# A nanobody against ribonuclease P protein component 1

The target is ribonuclease P protein component 1 from the TACK group: MIKTFVSTIGSRMKIIWSPNKSQIGIEGVIIDDTKNTLVIMDDKGAIYRIGKKGCLFEIKIGNKILKVSGDDLLGDYVRRLEKI

The starting nanobody, numbered sequentially like the target: QVQLVESGGGLVQAGASLRLSCAASGSINYGGINMFGWYRQAPGKQRELVAAIVTGTGVTNYADSVKGRFTISRDRAKNMVYLQMNSLKPEDTAVYYCNFVDVSEDSQPQSWGQGTQVTVSS

Predicted structure:
């Protein structure tokens, strides 16, 4: 129930692991959450579209940092909210 | 195409406040996700992000050097983006540029204003 929902948009995130090694270590604020991707903006204003599948993220929720599988975030933000 | 015009710059003493305005016009797809940003460039330095705001959600991002002093905001009805700058320091001296990004487009097309000068004297 509670562990499968993660509030993404507006949270800071860091890519810990990705099938695309060039993405590892990218960090910023999540600005969009689509079916298959997270869109983040880093501190320089660069915007990255990150595929969720196969990734491991750190996402800051309040004062806690959670490790979240990208596979568990599949489906867009609204659809995930409907399933809770 | 989106056109951006900045205003509100000027010469002020350290500790003063200024509010920058950015008037946006043209073809903005508000059904998609867009970003408005303020960047600044001091002589001899690279342009740097100051603040950004995402349409729809209102998510903001600030440079560490301005957190707690600057606030980005938007008036959708007037197609205006603002940067409230409080407690100004000489190191805030720069040309400030308004920026727009259509985030929903894969190419992320961008528009830039021509800039407004902010000078903070000690």
């Amino acid at each position: 129930m509670i562990k499968t929902f993660v509030s993404t948009i507006g949270s800071r995130m860091k890519i810990i692991w990705s099938p695309n090694k060039s993405q590892i270590g990218i960090e910023g604020v999540i600005i969009d959450d689509t079916k298959n991707t997270l869109v983040i903006m880093d501190d320089k204003g660069a915007i990255y579209r990150i595929g969720k599948k196969g990734c491991l993220f750190e996402i800051k929720i309040g004062n806690k940092i959670l490790k979240v599988s990208g596979d568990d975030l599949l489906g867009d933000y609204v659809r995930r909210l409907e399933k809770i | 195409q989106v056109q951006l015009v900045e205003s509100g710059g000027g010469l002020v003493q350290a500790g003063a406040s200024l509010r920058l305005s950015c008037a946006a016009s043209g073809s903005i797809n508000y059904g998609g996700i867009n970003m408005f940003g303020w960047y600044r460039q001091a002589p001899g330095k690279q342009r740097e992000l100051v603040a950004a705001i995402v349409t729809g959600t209102g998510v903001t991002n600030y440079a560490d050097s301005v957190k707690g002093r600057f606030t980005i905001s938007r008036d959708r009805a007037k197609n205006m983006v603002y940067l409230q700058m409080n407690s100004l320091k000489p190191e805030d001296t720069a040309v400030y540029y308004c920026n727009f990004v259509d985030v929903s487009e894969d190419s992320q097309p961008q528009s830039w204003g021509q800039g407004t000068q902010v000078t903070v004297s000690s």

All structures and binding effects here are computed, and none has been tested by experiment.

## CDR2 and its neighboring loops

The first candidate is V59Y+N61K+V103G. Binder V59 rests on target G10, N61 touches target V29 and M41 and hydrogen-bonds to the D42 backbone, and V103 meets target I31 and I47 while its backbone bonds to R49. With these edits, the binder is predicted to bind far more loosely. No reliable complex emerges, so we cannot single out a cause.

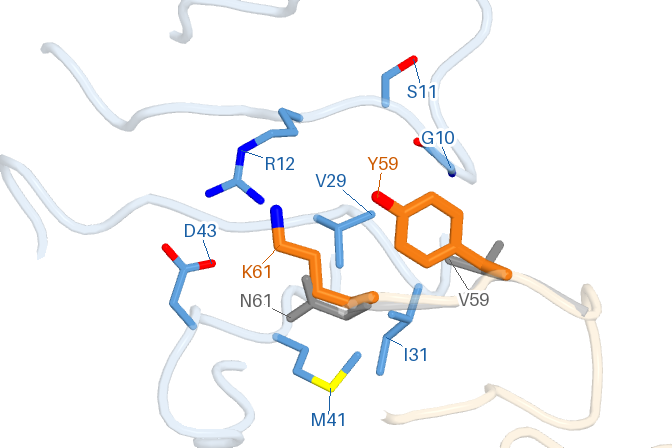
V59Y and N61K overlaid on the parent's pose near target G10, V29 and M41, with old side chains gray, new ones orange and target residues blue. Each close-up shows one of several predicted models, with close polar atoms joined by dashes; the text follows the consensus of the predictions, so the two can differ.

Next is G32A+M35I+G56R. Neither glycine has a steady contact, while M35 lies against target M41 and I47. Make these edits and predicted binding goes up, giving us a new parent. I35 adds target I31, R56 forms a salt bridge with target D32, A32 stays uninvolved, and T57 lets go of target I9. Charge pairing and a branched hydrophobe could both help, but their shares are unknown.

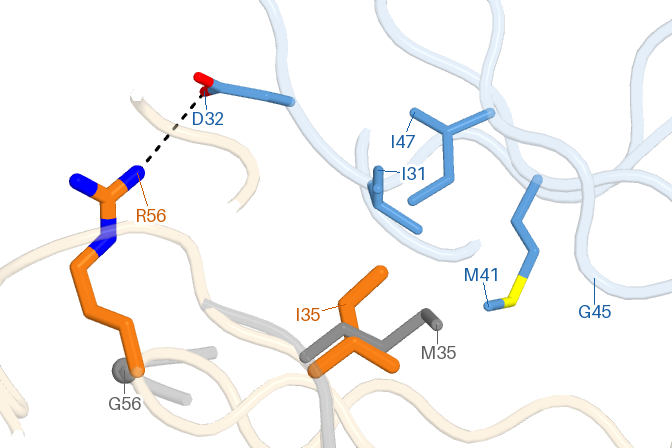
M35I and G56R with target I31, D32, M41 and I47.

Q108V replaces a CDR3 glutamine that leans on target I47 and hydrogen-bonds to its backbone. The computed verdict is destabilizing. Valine only grazes target I47 and R49, and binder V101 loses I47 too. The shorter side chain probably lacks reach, and it has no amide to bond with.

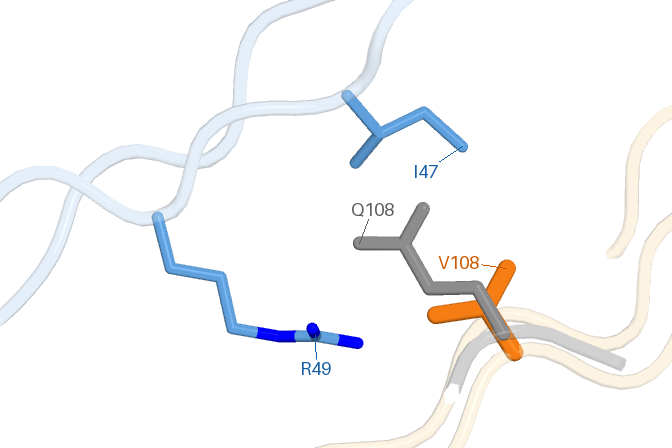
Q108V beside target I47 and R49.

V59L+V101Y+V103T changes the valine on target G10 and the two on target I47. Once this variant is adopted, modeled binding is much looser. It finds no convincing placement; added bulk or lost hydrophobicity might be responsible.

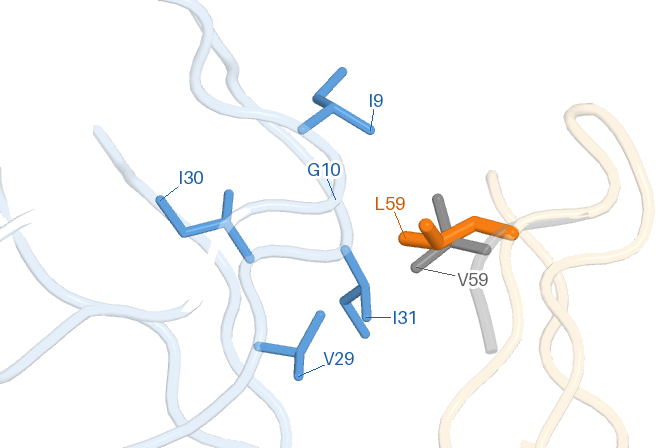
V59L near target I9, G10 and I31.

N61R+V103R+E105D alters N61, on target V29, M41 and D42, along with V103, on target I47 and R49, and the uninvolved E105. Predicted binding drops sharply, with no dependable pose. Long, charged arginines plausibly suit neither of these largely hydrophobic spots.

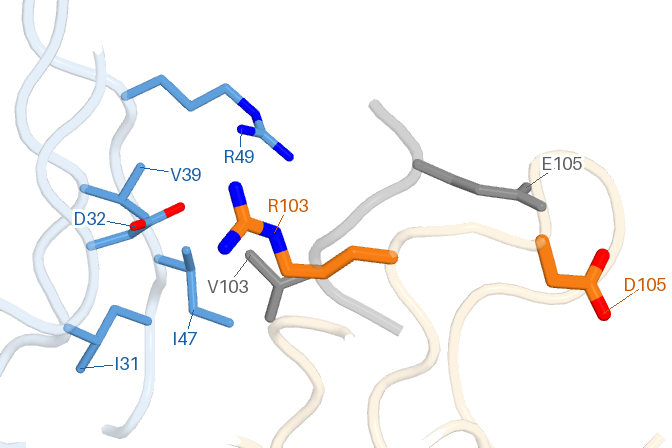
V103R and E105D overlaid on the parent's pose near target D32, I47 and R49.

A52R enlarges an alanine sitting against target M41. The prediction is strongly destabilizing, and the binder has no settled position. This single edit suggests that a long, charged side chain cannot be accommodated over the methionine.

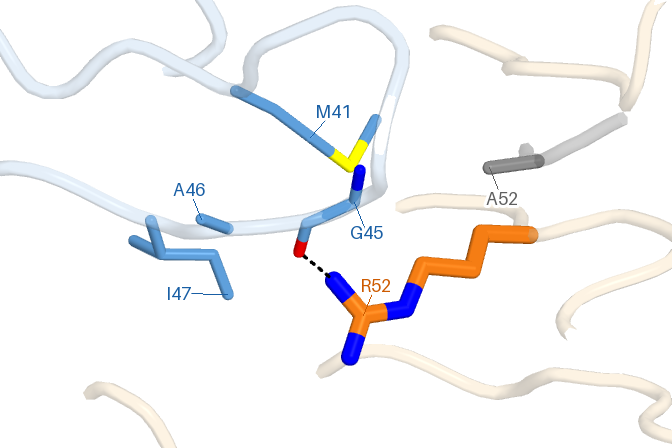
A52R near target M41, G45 and I47.

## Contacts around target D32, G10 and I47

In R56Y+T60I+Q108L, the old residues supply the salt bridge to target D32, a glancing contact with target V29, and the contact and hydrogen bond at target I47, respectively. This variant is expected to bind more loosely. Y56 and I60 hold no steady contact, L108 keeps only hydrophobic contact with I47, and V103 slips off it. Binder L49 gains target G45 and T57 regains target I9, apparently too little to offset the lost polar interactions.

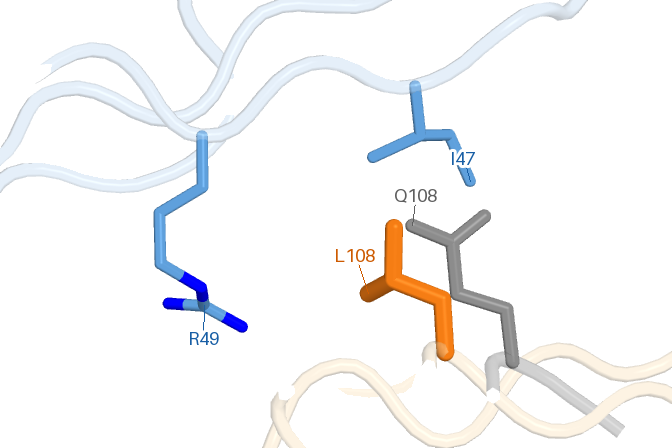
Q108L beside target I47 and R49.

V59I adds one carbon to the valine on target G10. Predicted binding goes down, although isoleucine touches both target I9 and G10. The contacts do not explain this; space against the glycine may be tight.

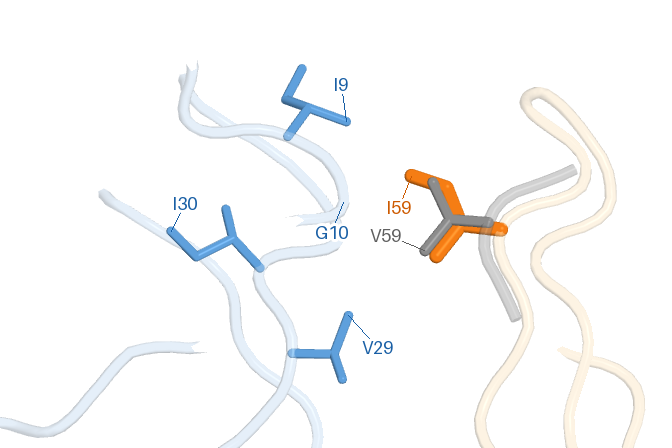
V59I with target I9 and G10.

S104A removes a hydroxyl from a residue that just brushes target R49. The modeled effect is about neutral, and the parent stays. Alanine brushes R49 too, so the hydroxyl seems dispensable. V101 loses target I47 and Q108 loses its hydrogen bond, a caution against giving either contact too much weight.

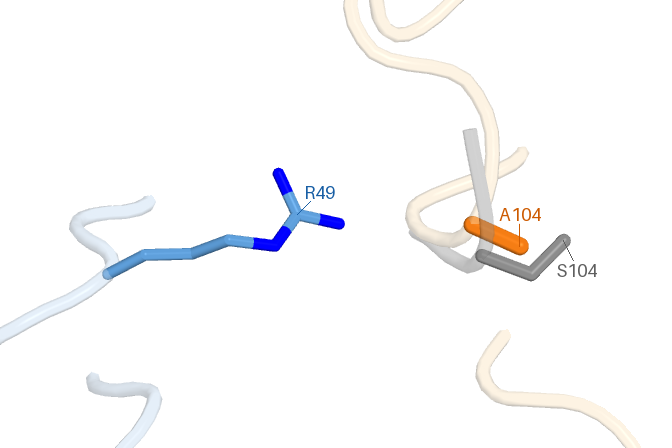
S104A beside target R49.

I33M+R56K+N61T changes both I33, which lies against target D32, and R56, its salt-bridge partner, plus the asparagine bonded to target D42. With these in place, the binder is predicted to hold more loosely. M33 adds target I31 and T57 regains target I9, but K56 scarcely reaches D32, and T61 keeps target V29 and M41 without the hydrogen bond. Positive charge alone seems not to guarantee the bridge.

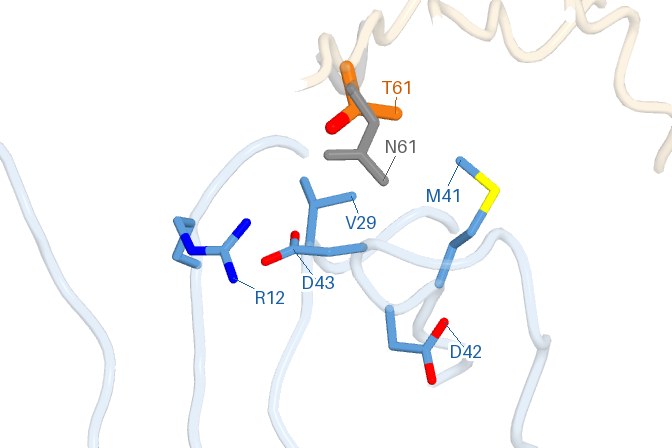
N61T with target V29, M41 and D42.

I33M+R56D+N61T starts from the same parent contacts, with aspartate at 56. Here predicted binding falls steeply, and no credible complex forms. Only position 56 differs from the previous candidate, so repulsion from target D32 is a likely cause of the extra loss.

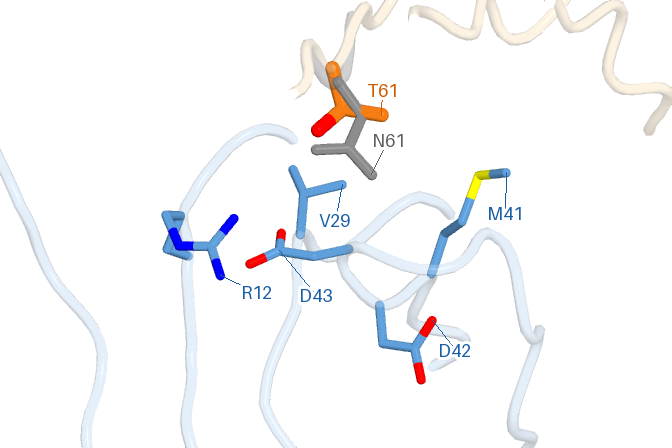
N61T near target V29, D42 and D43.

V103W replaces the valine that touches target I47 and bonds through its backbone to target R49. The computed effect is destabilizing. Tryptophan spreads over target V39, I47 and R49, but the backbone bond disappears, and both V101 and Q108 lose I47. The large ring probably displaces the rest of CDR3.

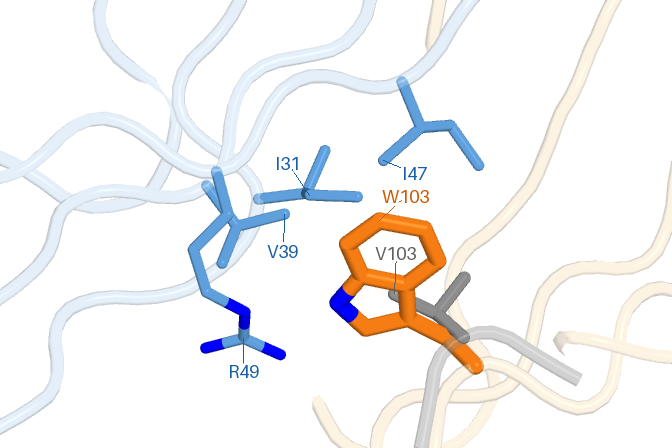
V103W with target V39, I47 and R49.

## The hydrophobic patch at target I31 and M41

I35V shortens the isoleucine touching target I31, M41 and I47. This variant is predicted to bind more tightly and becomes the parent. Valine retains only M41 in this model, so the contacts do not account for the gain; a smaller side chain may let the surfaces seat more comfortably.

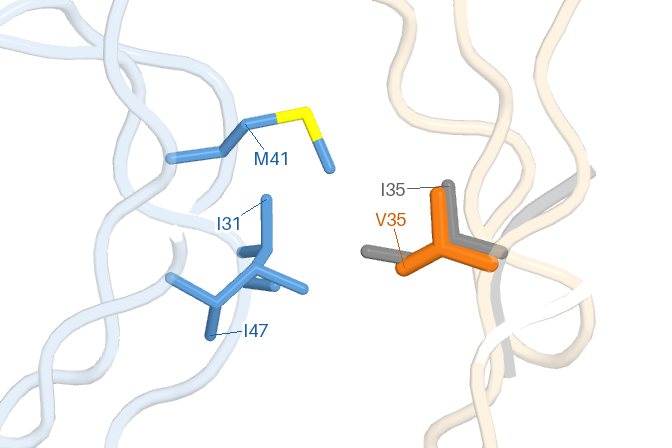
I35V with target I31, M41 and I47.

I33Y+V54L+V59L enlarges residues lying on target D32, on I31, and on I9 and G10, respectively. Make all three edits and expected binding falls a long way. No trustworthy pose remains, consistent with crowding, though we cannot say where.

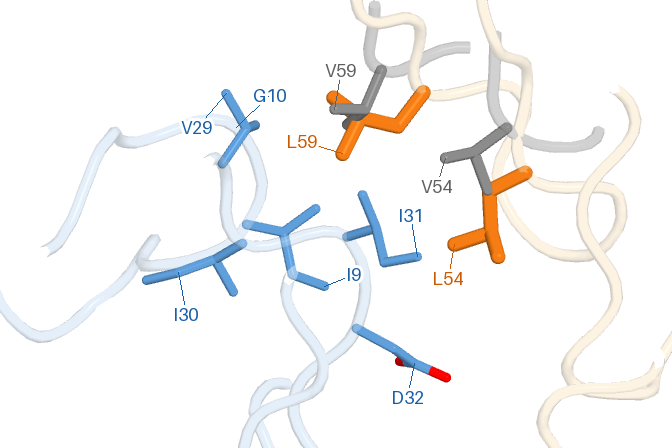
V59L and V54L near target I9, G10, I31 and D32.

V54M lengthens just the valine on target I31. The modeled verdict is destabilizing. Methionine keeps I31 and extends to target D32, but its extra length may be awkward in a tight space.

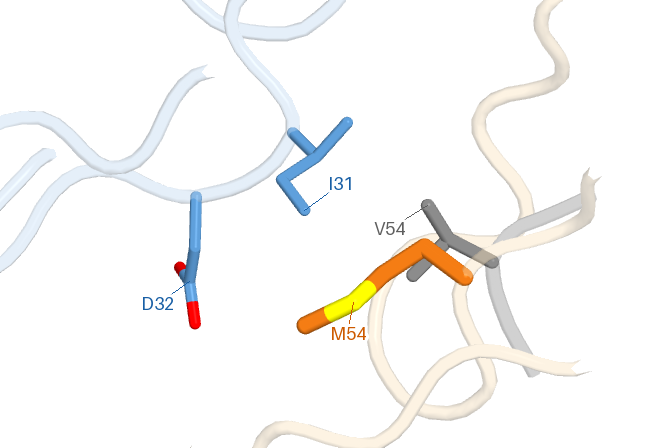
V54M with target I31 and D32.

A52K+V54P+V101M changes residues resting on target M41, I31 and I47, respectively. The resulting binder is predicted to bind far more loosely. K52 keeps M41 and hydrogen-bonds to the target G45 backbone, P54 keeps I31, and M101 hardly reaches I47. T57 gains target I9 and a bond to the I31 backbone, but I33 shifts from target D32 to V39, V35 loses M41, and L49 loses target K44. As with A52R, a long side chain at 52 may disturb the fit, though it is not isolated here.

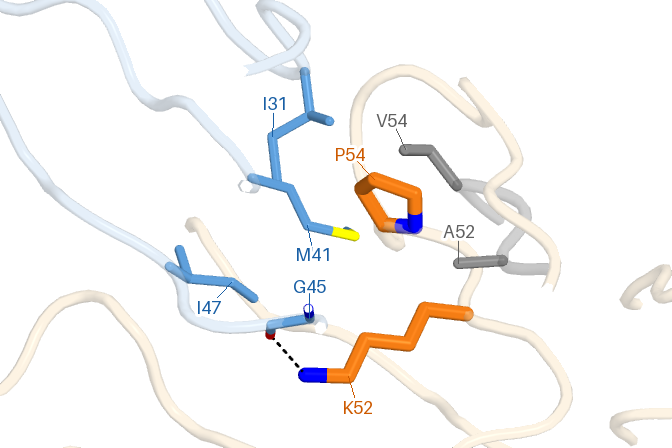
A52K and V54P with target I31, M41 and G45.

V54A+D102Q+S104T trims the valine on target I31 and changes two CDR3 residues with no steady contact in this parent. Predicted binding goes up, and the edits are carried forward. A54 still meets I31, Q102 remains uninvolved, and T104 skims target R49. T57 now touches target I9 and D32 and hydrogen-bonds to the I31 backbone. Alanine may let CDR2 settle closer, but the CDR3 edits could also contribute.

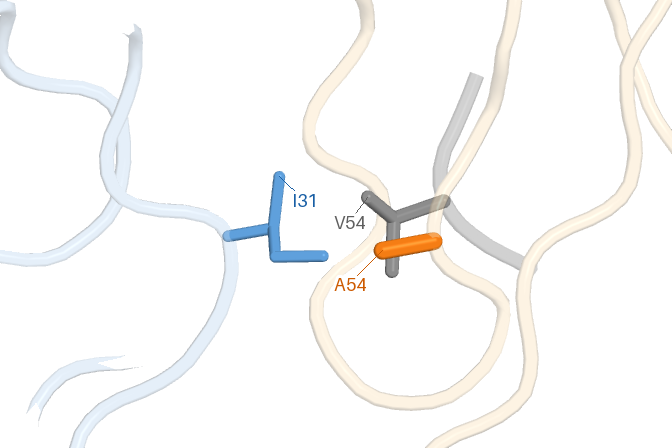
V54A beside target I31.

V35A trims the valine that now touches target M41 and I47. The computed effect is strongly destabilizing. Alanine only skims both, Q108 leaves I47, and I33 leaves target D32. Binder N34 gains target I47 and R49, and T104 bonds backbone to backbone with I47, without compensating. Position 35 apparently needs enough bulk to fill this patch, with valine near the optimum.

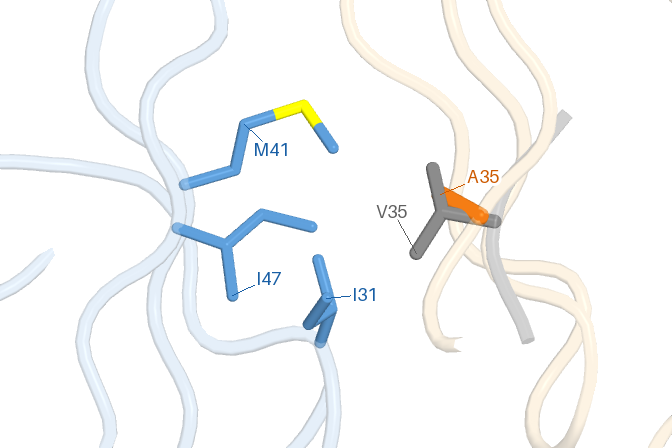
V35A with target I31, M41 and I47.

V35F+V59K+Q108I alters that same valine, along with V59, now on target I9, G10 and I31, and the glutamine bonded to target I47. This variant is predicted to bind much more loosely, and its placement is uncertain. An oversized ring, a charge on a hydrophobic surface and a missing amide are all possible reasons.

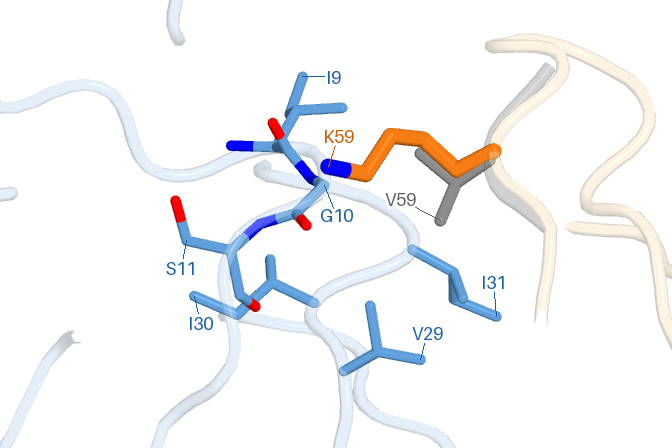
V59K overlaid on the parent's pose near target I9, G10 and I31.

## The whole interface

The best design carries G32A+M35V+V54A+G56R+D102Q+S104T relative to the start. Its interface is confidently modeled and its predicted binding is far better: QVQLVESGGGLVQAGASLRLSCAASGSINYGAINVFGWYRQAPGKQRELVAAIATRTGVTNYADSVKGRFTISRDRAKNMVYLQMNSLKPEDTAVYYCNFVQVTEDSQPQSWGQGTQVTVSS

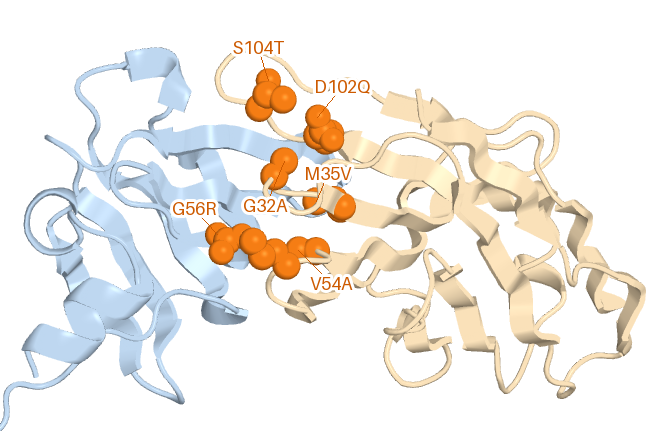
The final complex, with the target pale blue, the binder pale orange and side chains that differ from the start as orange spheres.

The predictions favor compact hydrophobic side chains against the target's strands. On the binder, that means valine at 35 over target M41 and I47, alanine at 52 over M41, a small residue at 54 over I31, valine at 59 over I9 and G10, and valines at 101 and 103 over I47. Binder I33 and L49 add contacts with target D32 and K44.

The favored polar partners are R56 for target D32, and T57, N61 and Q108 for the backbones of target I31, D42 and I47. Evidence for N61, V101 and A54 comes only from combined edits, and T57 is never varied.

The models argue against a long basic residue at 52, negative charge at 56, extra bulk at 54, 59 or 103, and shrinking 35 to alanine. A side chain that touches more of this target often fares worse, so they favor a close fit over added reach.